Q: How does a binder grip a surface where greasy side chains sit among charged loops and exposed backbone? The target is a cysteine-rich small domain-containing protein from Methanopyri, possibly just one domain of it.

Target: MIPLAEKHFRKLDEENVTEPVGPNEDCDYYPCHYEGQDCTWCFCPLYPCEDESLGEWVKTREGEVWGCADCTMVHDERVAAFLLKRLREIGDGSVLEAVRRIEEDDELRRKLVEEAKRVWRSGQ

Starting minibinder: NSESILEILEKYGFELSDEIKEAVKKRDYDALAELIEIKAKEKGISHSDVIDVMNIVYVLLRRQ

This is the structural model for those sequences.
Amino acid sequence: MIPLAEKHFRKLDEENVTEPVGPNEDCDYYPCHYEGQDCTWCFCPLYPCEDESLGEWVKTREGEVWGCADCTMVHDERVAAFLLKRLREIGDGSVLEAVRRIEEDDELRRKLVEEAKRVWRSGQ
Amino acid sequence: NSESILEILEKYGFELSDEIKEAVKKRDYDALAELIEIKAKEKGISHSDVIDVMNIVYVLLRRQ
């Protein structure tokens, strides 16, 4: 995972964040996608999700790399709450540990993407 | 894979300054990530695109 994402996930653990943080209007970039978006997951904990309904493969000379700049799923407050709970279960109370496990386990990551999509669809 | 990284940066709207080229050549992700954030603010590149670029560049640097 990129160092900025690691720093973000560590901060969620250090501050014991258990509920979605909501819009972060103190952030210079807010809103990155839409007004009112949740900012708990400015860095997606499921990268690289590899679900083409959420992102796309970016072509390079050495092959493809996953890109998902337009994805808004993780900015939905209900999805953010679901992921907070689910990741703390996976990481034994730690978001950062959970993201590390998910990064190394393609099958777990795919399962979580499908679970998050179901939560997202249920509120649409 | 320096060429691939530079092409990705151009695709997302970054100018390839000498500082960026040097960071890519040295494979210095931390220096490159700092430059990406600074230049993105100057160019008005969205934070979601910045995160995308940072992930893609990170993956390409680790692939060798």

A: It has to cover the nonpolar patches while giving buried polar groups a partner. Every structure and outcome here is a model's prediction, with no binding measurements behind it. Each step is compared with the incumbent, the best design so far.

Q: The first step is I51M+D52A+R63L. Binder Ile51 rests on target Phe43, Asp52 lies against target Gly67 and Ala69 and hydrogen-bonds to the Cys68 backbone, and Arg63 bonds to the target's Glu64 backbone. What happens?

A: It scores far below the start, and the binder cannot be placed reliably. Removing two hydrogen-bonding side chains may be why, though no replacement can be blamed alone.

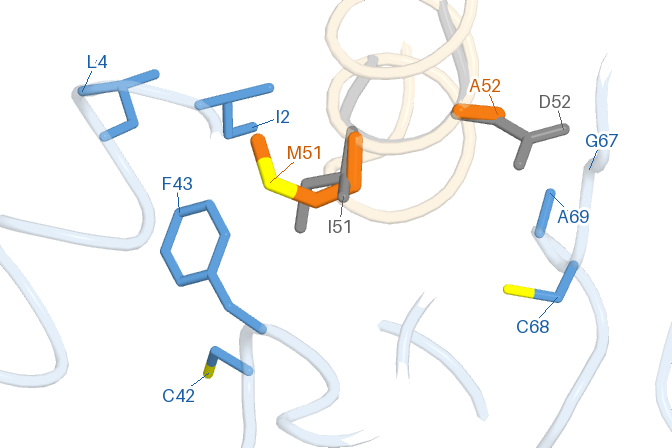
D52A and I51M near target Phe43, Cys68 and Ala69, with old side chains gray, new ones orange and target residues blue. In every panel, a dashed line is a polar contact in that particular model; the description keeps to bonds found in a majority of the models.

Q: What about V59T, where the binder's valine touches target Val65?

A: It scores level with the incumbent, which stays. Threonine keeps the contact, probably because its branched shape resembles valine's.

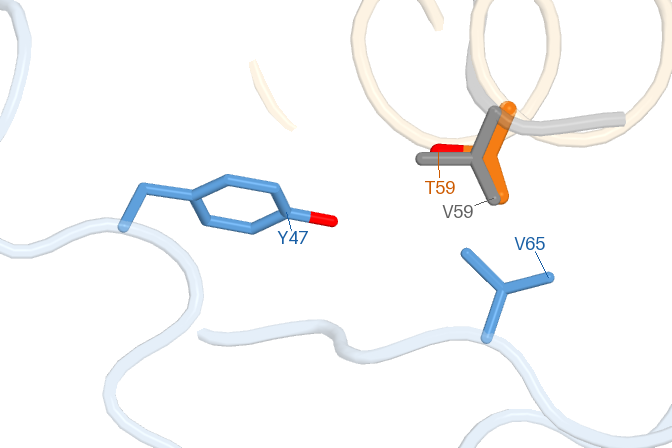
V59T beside target Tyr47 and Val65.

Q: Binder Asn55 sits against target Ile2 and Tyr47. How does N55V fare?

A: This replacement is expected to hurt. Valine touches both residues too, so the contacts leave the drop unexplained.

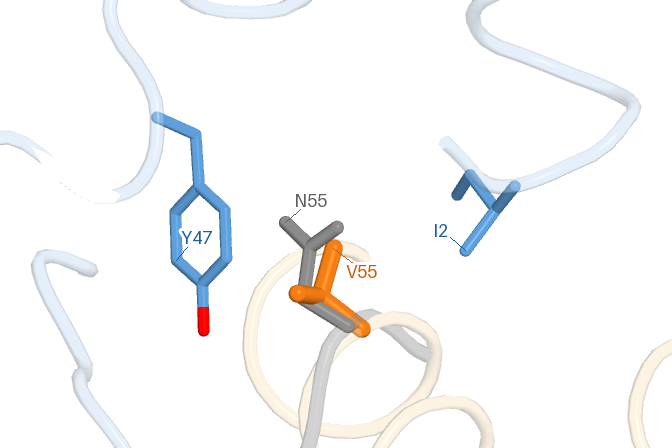
N55V with target Ile2 and Tyr47.

Q: And K41Y+L60Y+R63F? Binder Lys41 meets target Tyr29, Leu60 covers target Thr60 and Val65, and Arg63 has its backbone bond.

A: The trio scores far below the incumbent. Tyr41 adds target Asp28, and Tyr60 bonds to target Thr60, but Phe63 finds no lasting partner. The lost bond or the added bulk could outweigh the gains.

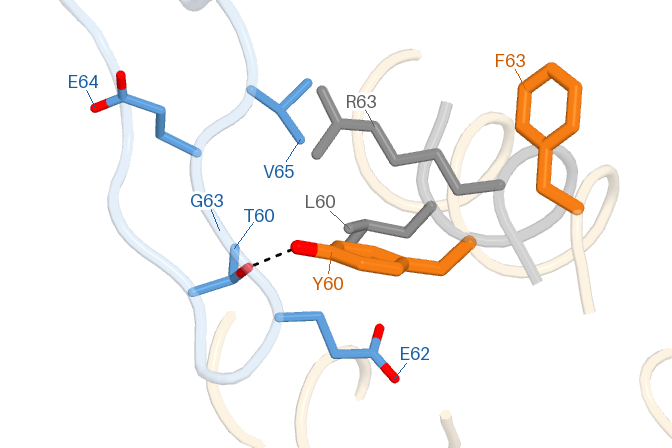
L60Y and R63F near target Thr60, Glu62, Glu64 and Val65.

Q: Binder Ser4 hydrogen-bonds to target Glu62. What does S4P do?

A: Little change is expected, and serine stays. Proline merely touches Glu62, but a new bond from binder Glu7 to the target's Arg61 backbone may compensate.

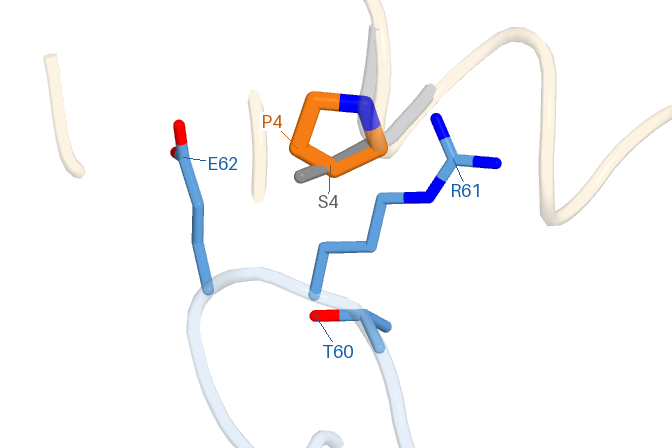
S4P beside target Thr60, Arg61 and Glu62.

Q: In E7D+Y29L+K41A, binder Glu7 starts out packed and salt-bridged against target Arg61, binder Tyr29 on target Pro3, and binder Lys41 on the target's own Tyr29. The result?

A: It scores below the incumbent. Asp7 keeps the bridge and Leu29 the proline contact, but Ala41 falls short of the target. Binder Ser48 and Asn55 also lose contacts, suggesting a loosened fit.

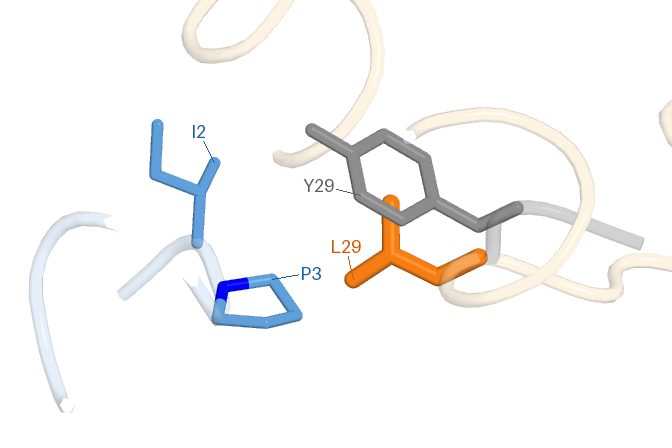
Binder Y29L with target Ile2 and Pro3.

Q: Next is I56G, in the binder's fourth helix, where isoleucine presses on target Val58 and Val65.

A: That scores above the start and becomes the incumbent. Gly56 only grazes target Tyr47 and Val65, but in the first helix, binder Ser4 gains contact with target Thr60, and Ile8 with target Val58. Removing bulk probably lets that helix settle against the target's strands, despite glycine's usual cost in a helix.

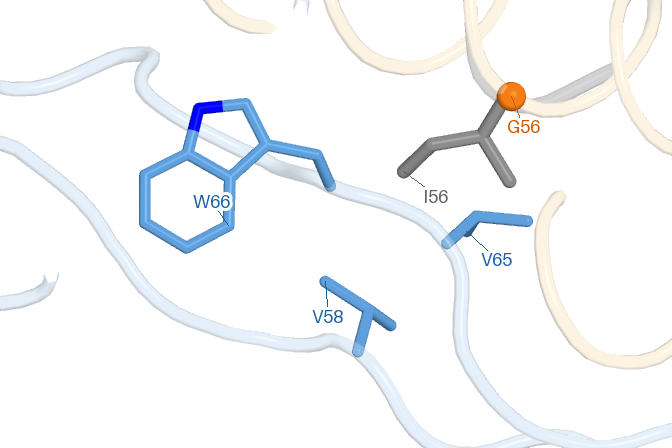
I56G facing target Val58, Val65 and Trp66.

Q: Binder Asn1 now bonds through its backbone to target Glu62. What of N1W?

A: It is expected to hurt badly. The bond survives, so the contacts offer no explanation; a large ring may be awkward at this chain end.

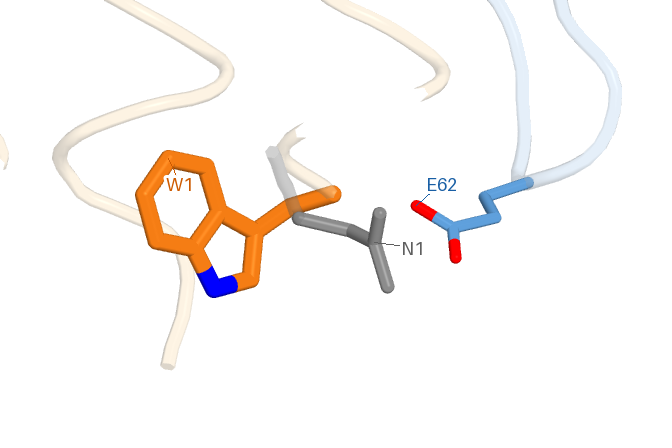
N1W beside target Glu62.

Q: How about E3I+D52E+L60E? Binder Glu3 pairs with target Arg61, Asp52 now bonds to the backbone of target Cys68 and Ala69, and Leu60 touches target Val65.

A: This step scores far below the incumbent, with no dependable binding arrangement. It removes a salt bridge, lengthens a closely fitted acid and puts charge beside a valine, any of which might be responsible.

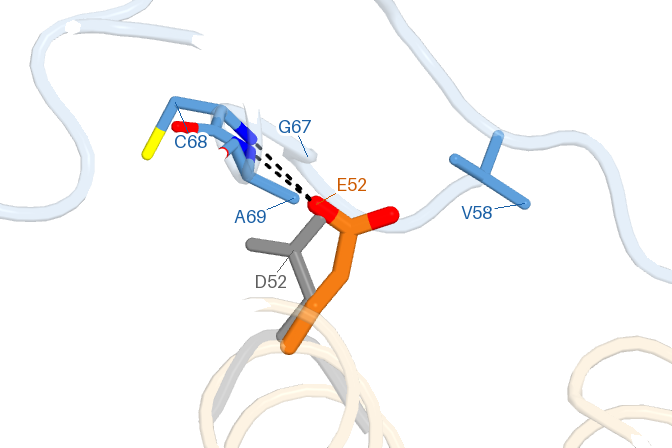
D52E near target Gly67, Cys68 and Ala69.

Q: Does N1S matter, given binder Asn1's backbone bond to target Glu62?

A: It scores about even and is not kept. Serine adds a side-chain bond to Glu62, perhaps worth little where water competes.

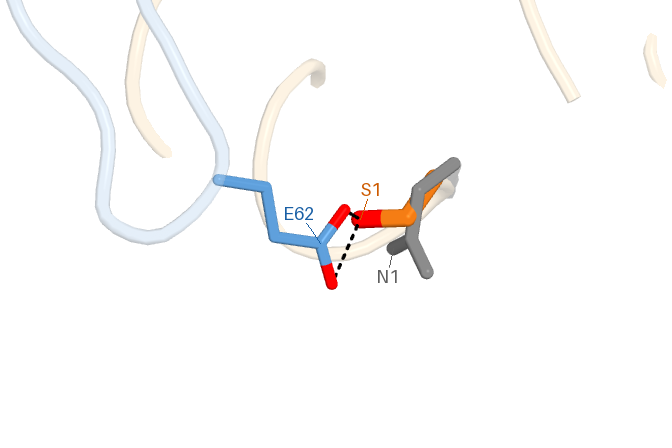
N1S with target Glu62.

Q: Consider E37W+I51M+R63N. Binder Glu37 brushes target Leu4, Ile51 rests on target Phe43, and Arg63 holds the target's Glu64 backbone.

A: Together they are expected to hurt. Trp37 reaches target Leu4 and Tyr29, and Met51 stays on Phe43, but Asn63 loses its hold. That could be the cost, as could binder Met54 and Asn55 leaving target Leu4 and Ile2.

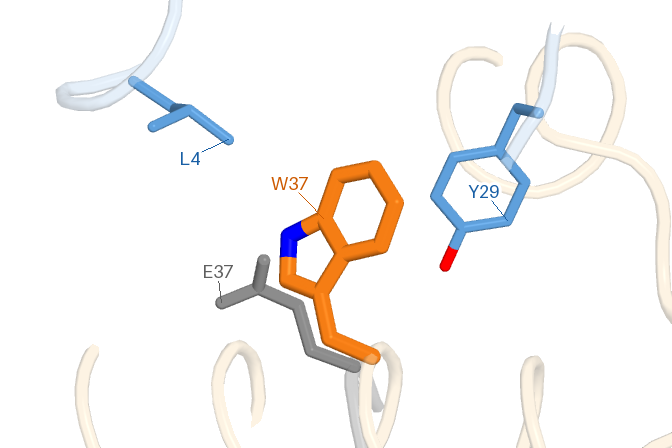
E37W near target Leu4 and Tyr29.

Q: And N1G, which strips the side chain from the binder residue whose backbone bonds to target Glu62?

A: It scores above the incumbent and is carried forward with I56G. The bond remains. It needs no side chain, and glycine's flexibility may make it easier to form.

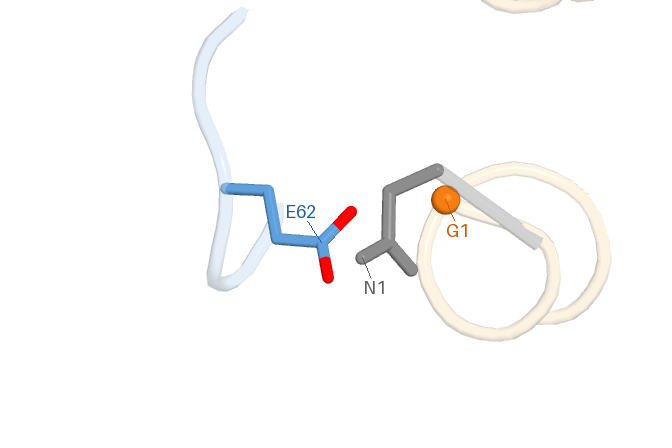
N1G beside target Glu62.

Q: What does N55H do where binder Asn55 meets target Ile2 and Tyr47?

A: The two designs score alike, so asparagine stays. Histidine keeps both contacts. Since valine does worse, the position may prefer a polar side chain, or one unbranched near the backbone.

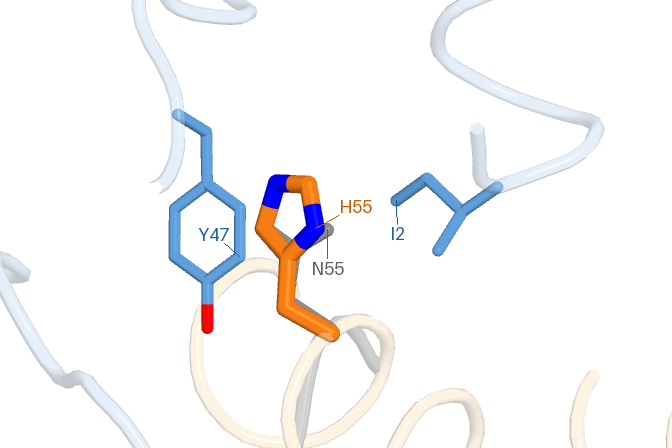
N55H with target Ile2 and Tyr47.

Q: Then Y12W+K41Y+N55V? Binder Tyr12 lies on target Val58, Lys41 skims target Tyr29, and Asn55 has the same two partners.

A: It scores far below the incumbent, and no trustworthy complex emerges. N55V is already unfavorable alone, and the larger rings may add crowding.

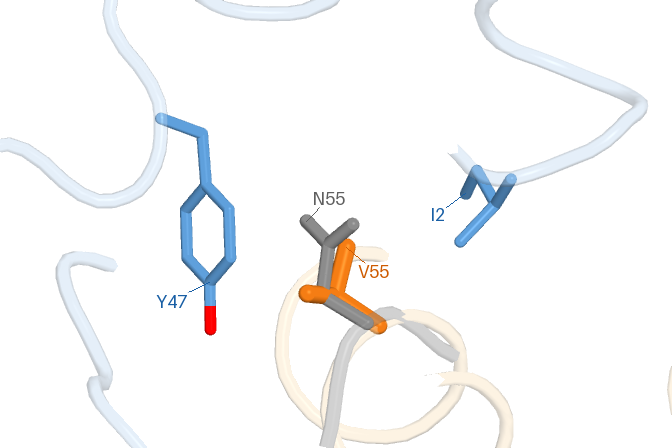
N55V near target Ile2 and Tyr47.

Q: Binder Lys11 hydrogen-bonds to the backbone of target Lys59. What follows from K11D?

A: The replacement is expected to hurt. Asp11 hardly reaches target Val58 and Lys59, probably because a short acid cannot donate a bond to a backbone carbonyl as lysine can.

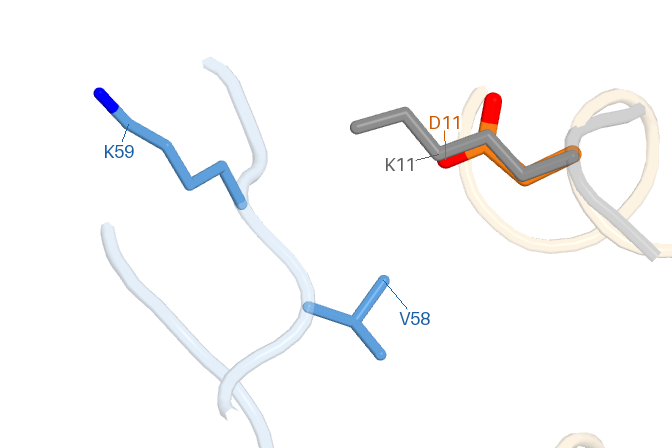
K11D beside target Val58 and Lys59.

Q: What about E37L+S48P+M54L? Binder Glu37 grazes target Leu4, Met54 leans on it, and Ser48 touches target Ala69 and bonds to its backbone.

A: This scores above the incumbent, and all three are kept. Leu37 takes over packing against Leu4, while Leu54 makes only glancing contact. Pro48 gives up the bond but nestles against target Cys32, His33 and Ala69. Better nonpolar fit is plausible, though the credit cannot be divided.

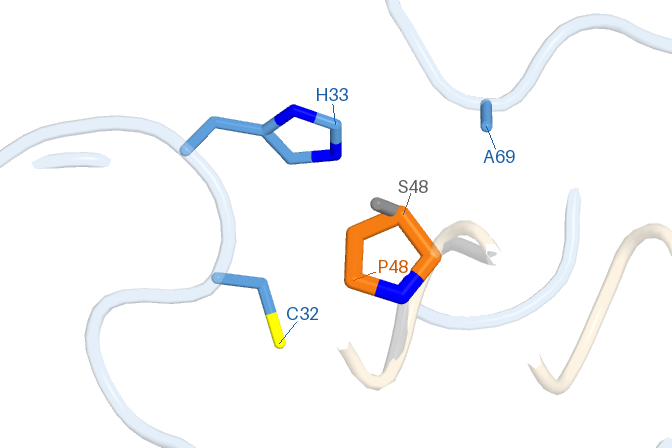
S48P with target Cys32, His33 and Ala69.

Q: With binder Pro48 against those three residues, how does P48W fare?

A: It scores far below the new incumbent. Tryptophan adds target Cys42 and His75 and bonds to His33, so lost contacts are not the explanation. Its bulk may strain the fit, or proline may better suit the start of this helix.

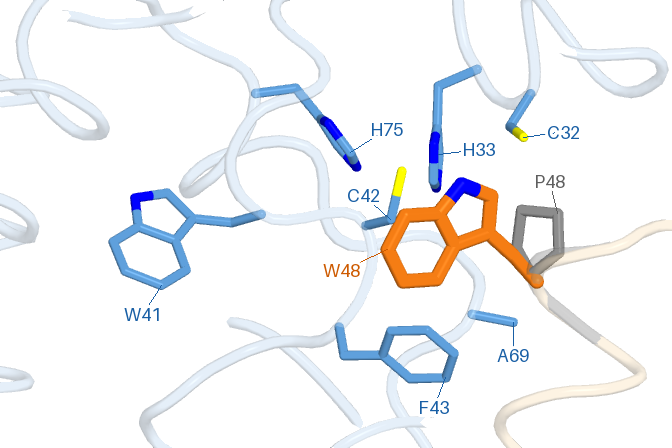
P48W among target Cys32, His33, Cys42, Ala69 and His75.

Q: Binder Ser4 now hydrogen-bonds to both target Thr60 and Glu62. What does S4P do in this setting?

A: Again it scores about level, and serine stays. Pro4 touches Thr60, but serine's bonds vanish, as does binder Gly1's. New packing of binder Glu7 on target Arg61 may offset that.

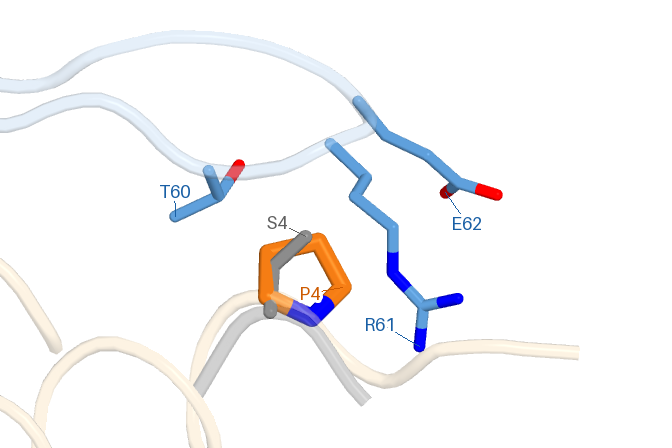
S4P near target Thr60, Arg61 and Glu62.

Q: And E22D, in the binder's second helix, where Glu22 has no regular target partner?

A: It is expected neither to help nor to hurt, and is not adopted. Asp22 also stays clear of the target with the same charge, which probably explains the tie.

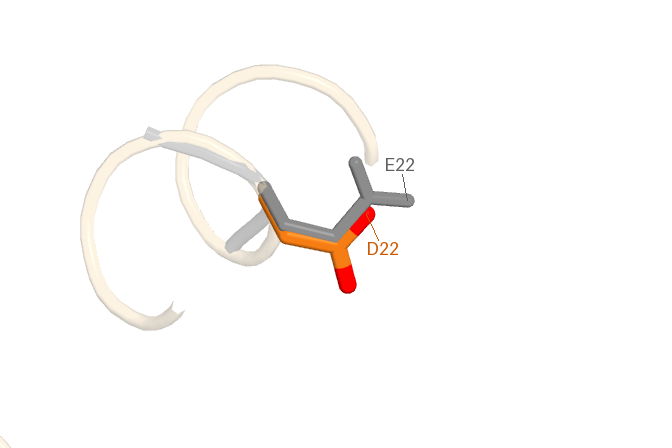
E22D, with no target residue close enough to draw.

Q: Which design comes out best overall?

A: The one carrying N1G+E37L+S48P+M54L+I56G, which scores far above the start and has a confidently predicted interface.

Its sequence: GSESILEILEKYGFELSDEIKEAVKKRDYDALAELILIKAKEKGISHPDVIDVLNGVYVLLRRQ

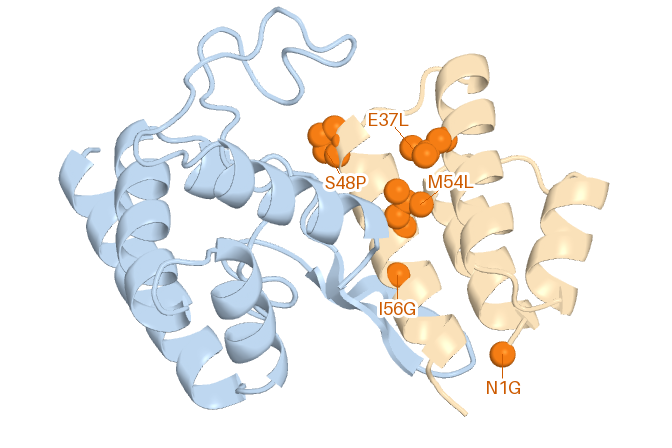
The final complex, with the target pale blue, the binder pale orange and side chains changed from the start as orange spheres.

Q: So what does this target want from a binder?

A: The predictions favor polar side chains that reach its backbone: binder Asp52 to target Cys68 and Ala69, Lys11 to target Lys59, and Arg63 to target Glu64. Of these, only Lys11 is tested alone. Binder Glu3 and Glu7 supply acids for target Arg61.

The favored packing is mostly compact and nonpolar, with binder Leu37 on target Leu4, Pro48 by target Cys32 and His33, Ile51 on target Phe43, and Ile8, Val59 and Leu60 around target Val65. Binder position 59 also accepts threonine, position 55 takes asparagine or histidine, and positions 1 and 56 do best with glycine among the residues tried.

The predictions argue against tryptophan at binder positions 1 and 48, valine at 55 and aspartate at 11. On this surface, a larger side chain can touch more of the target and still score lower.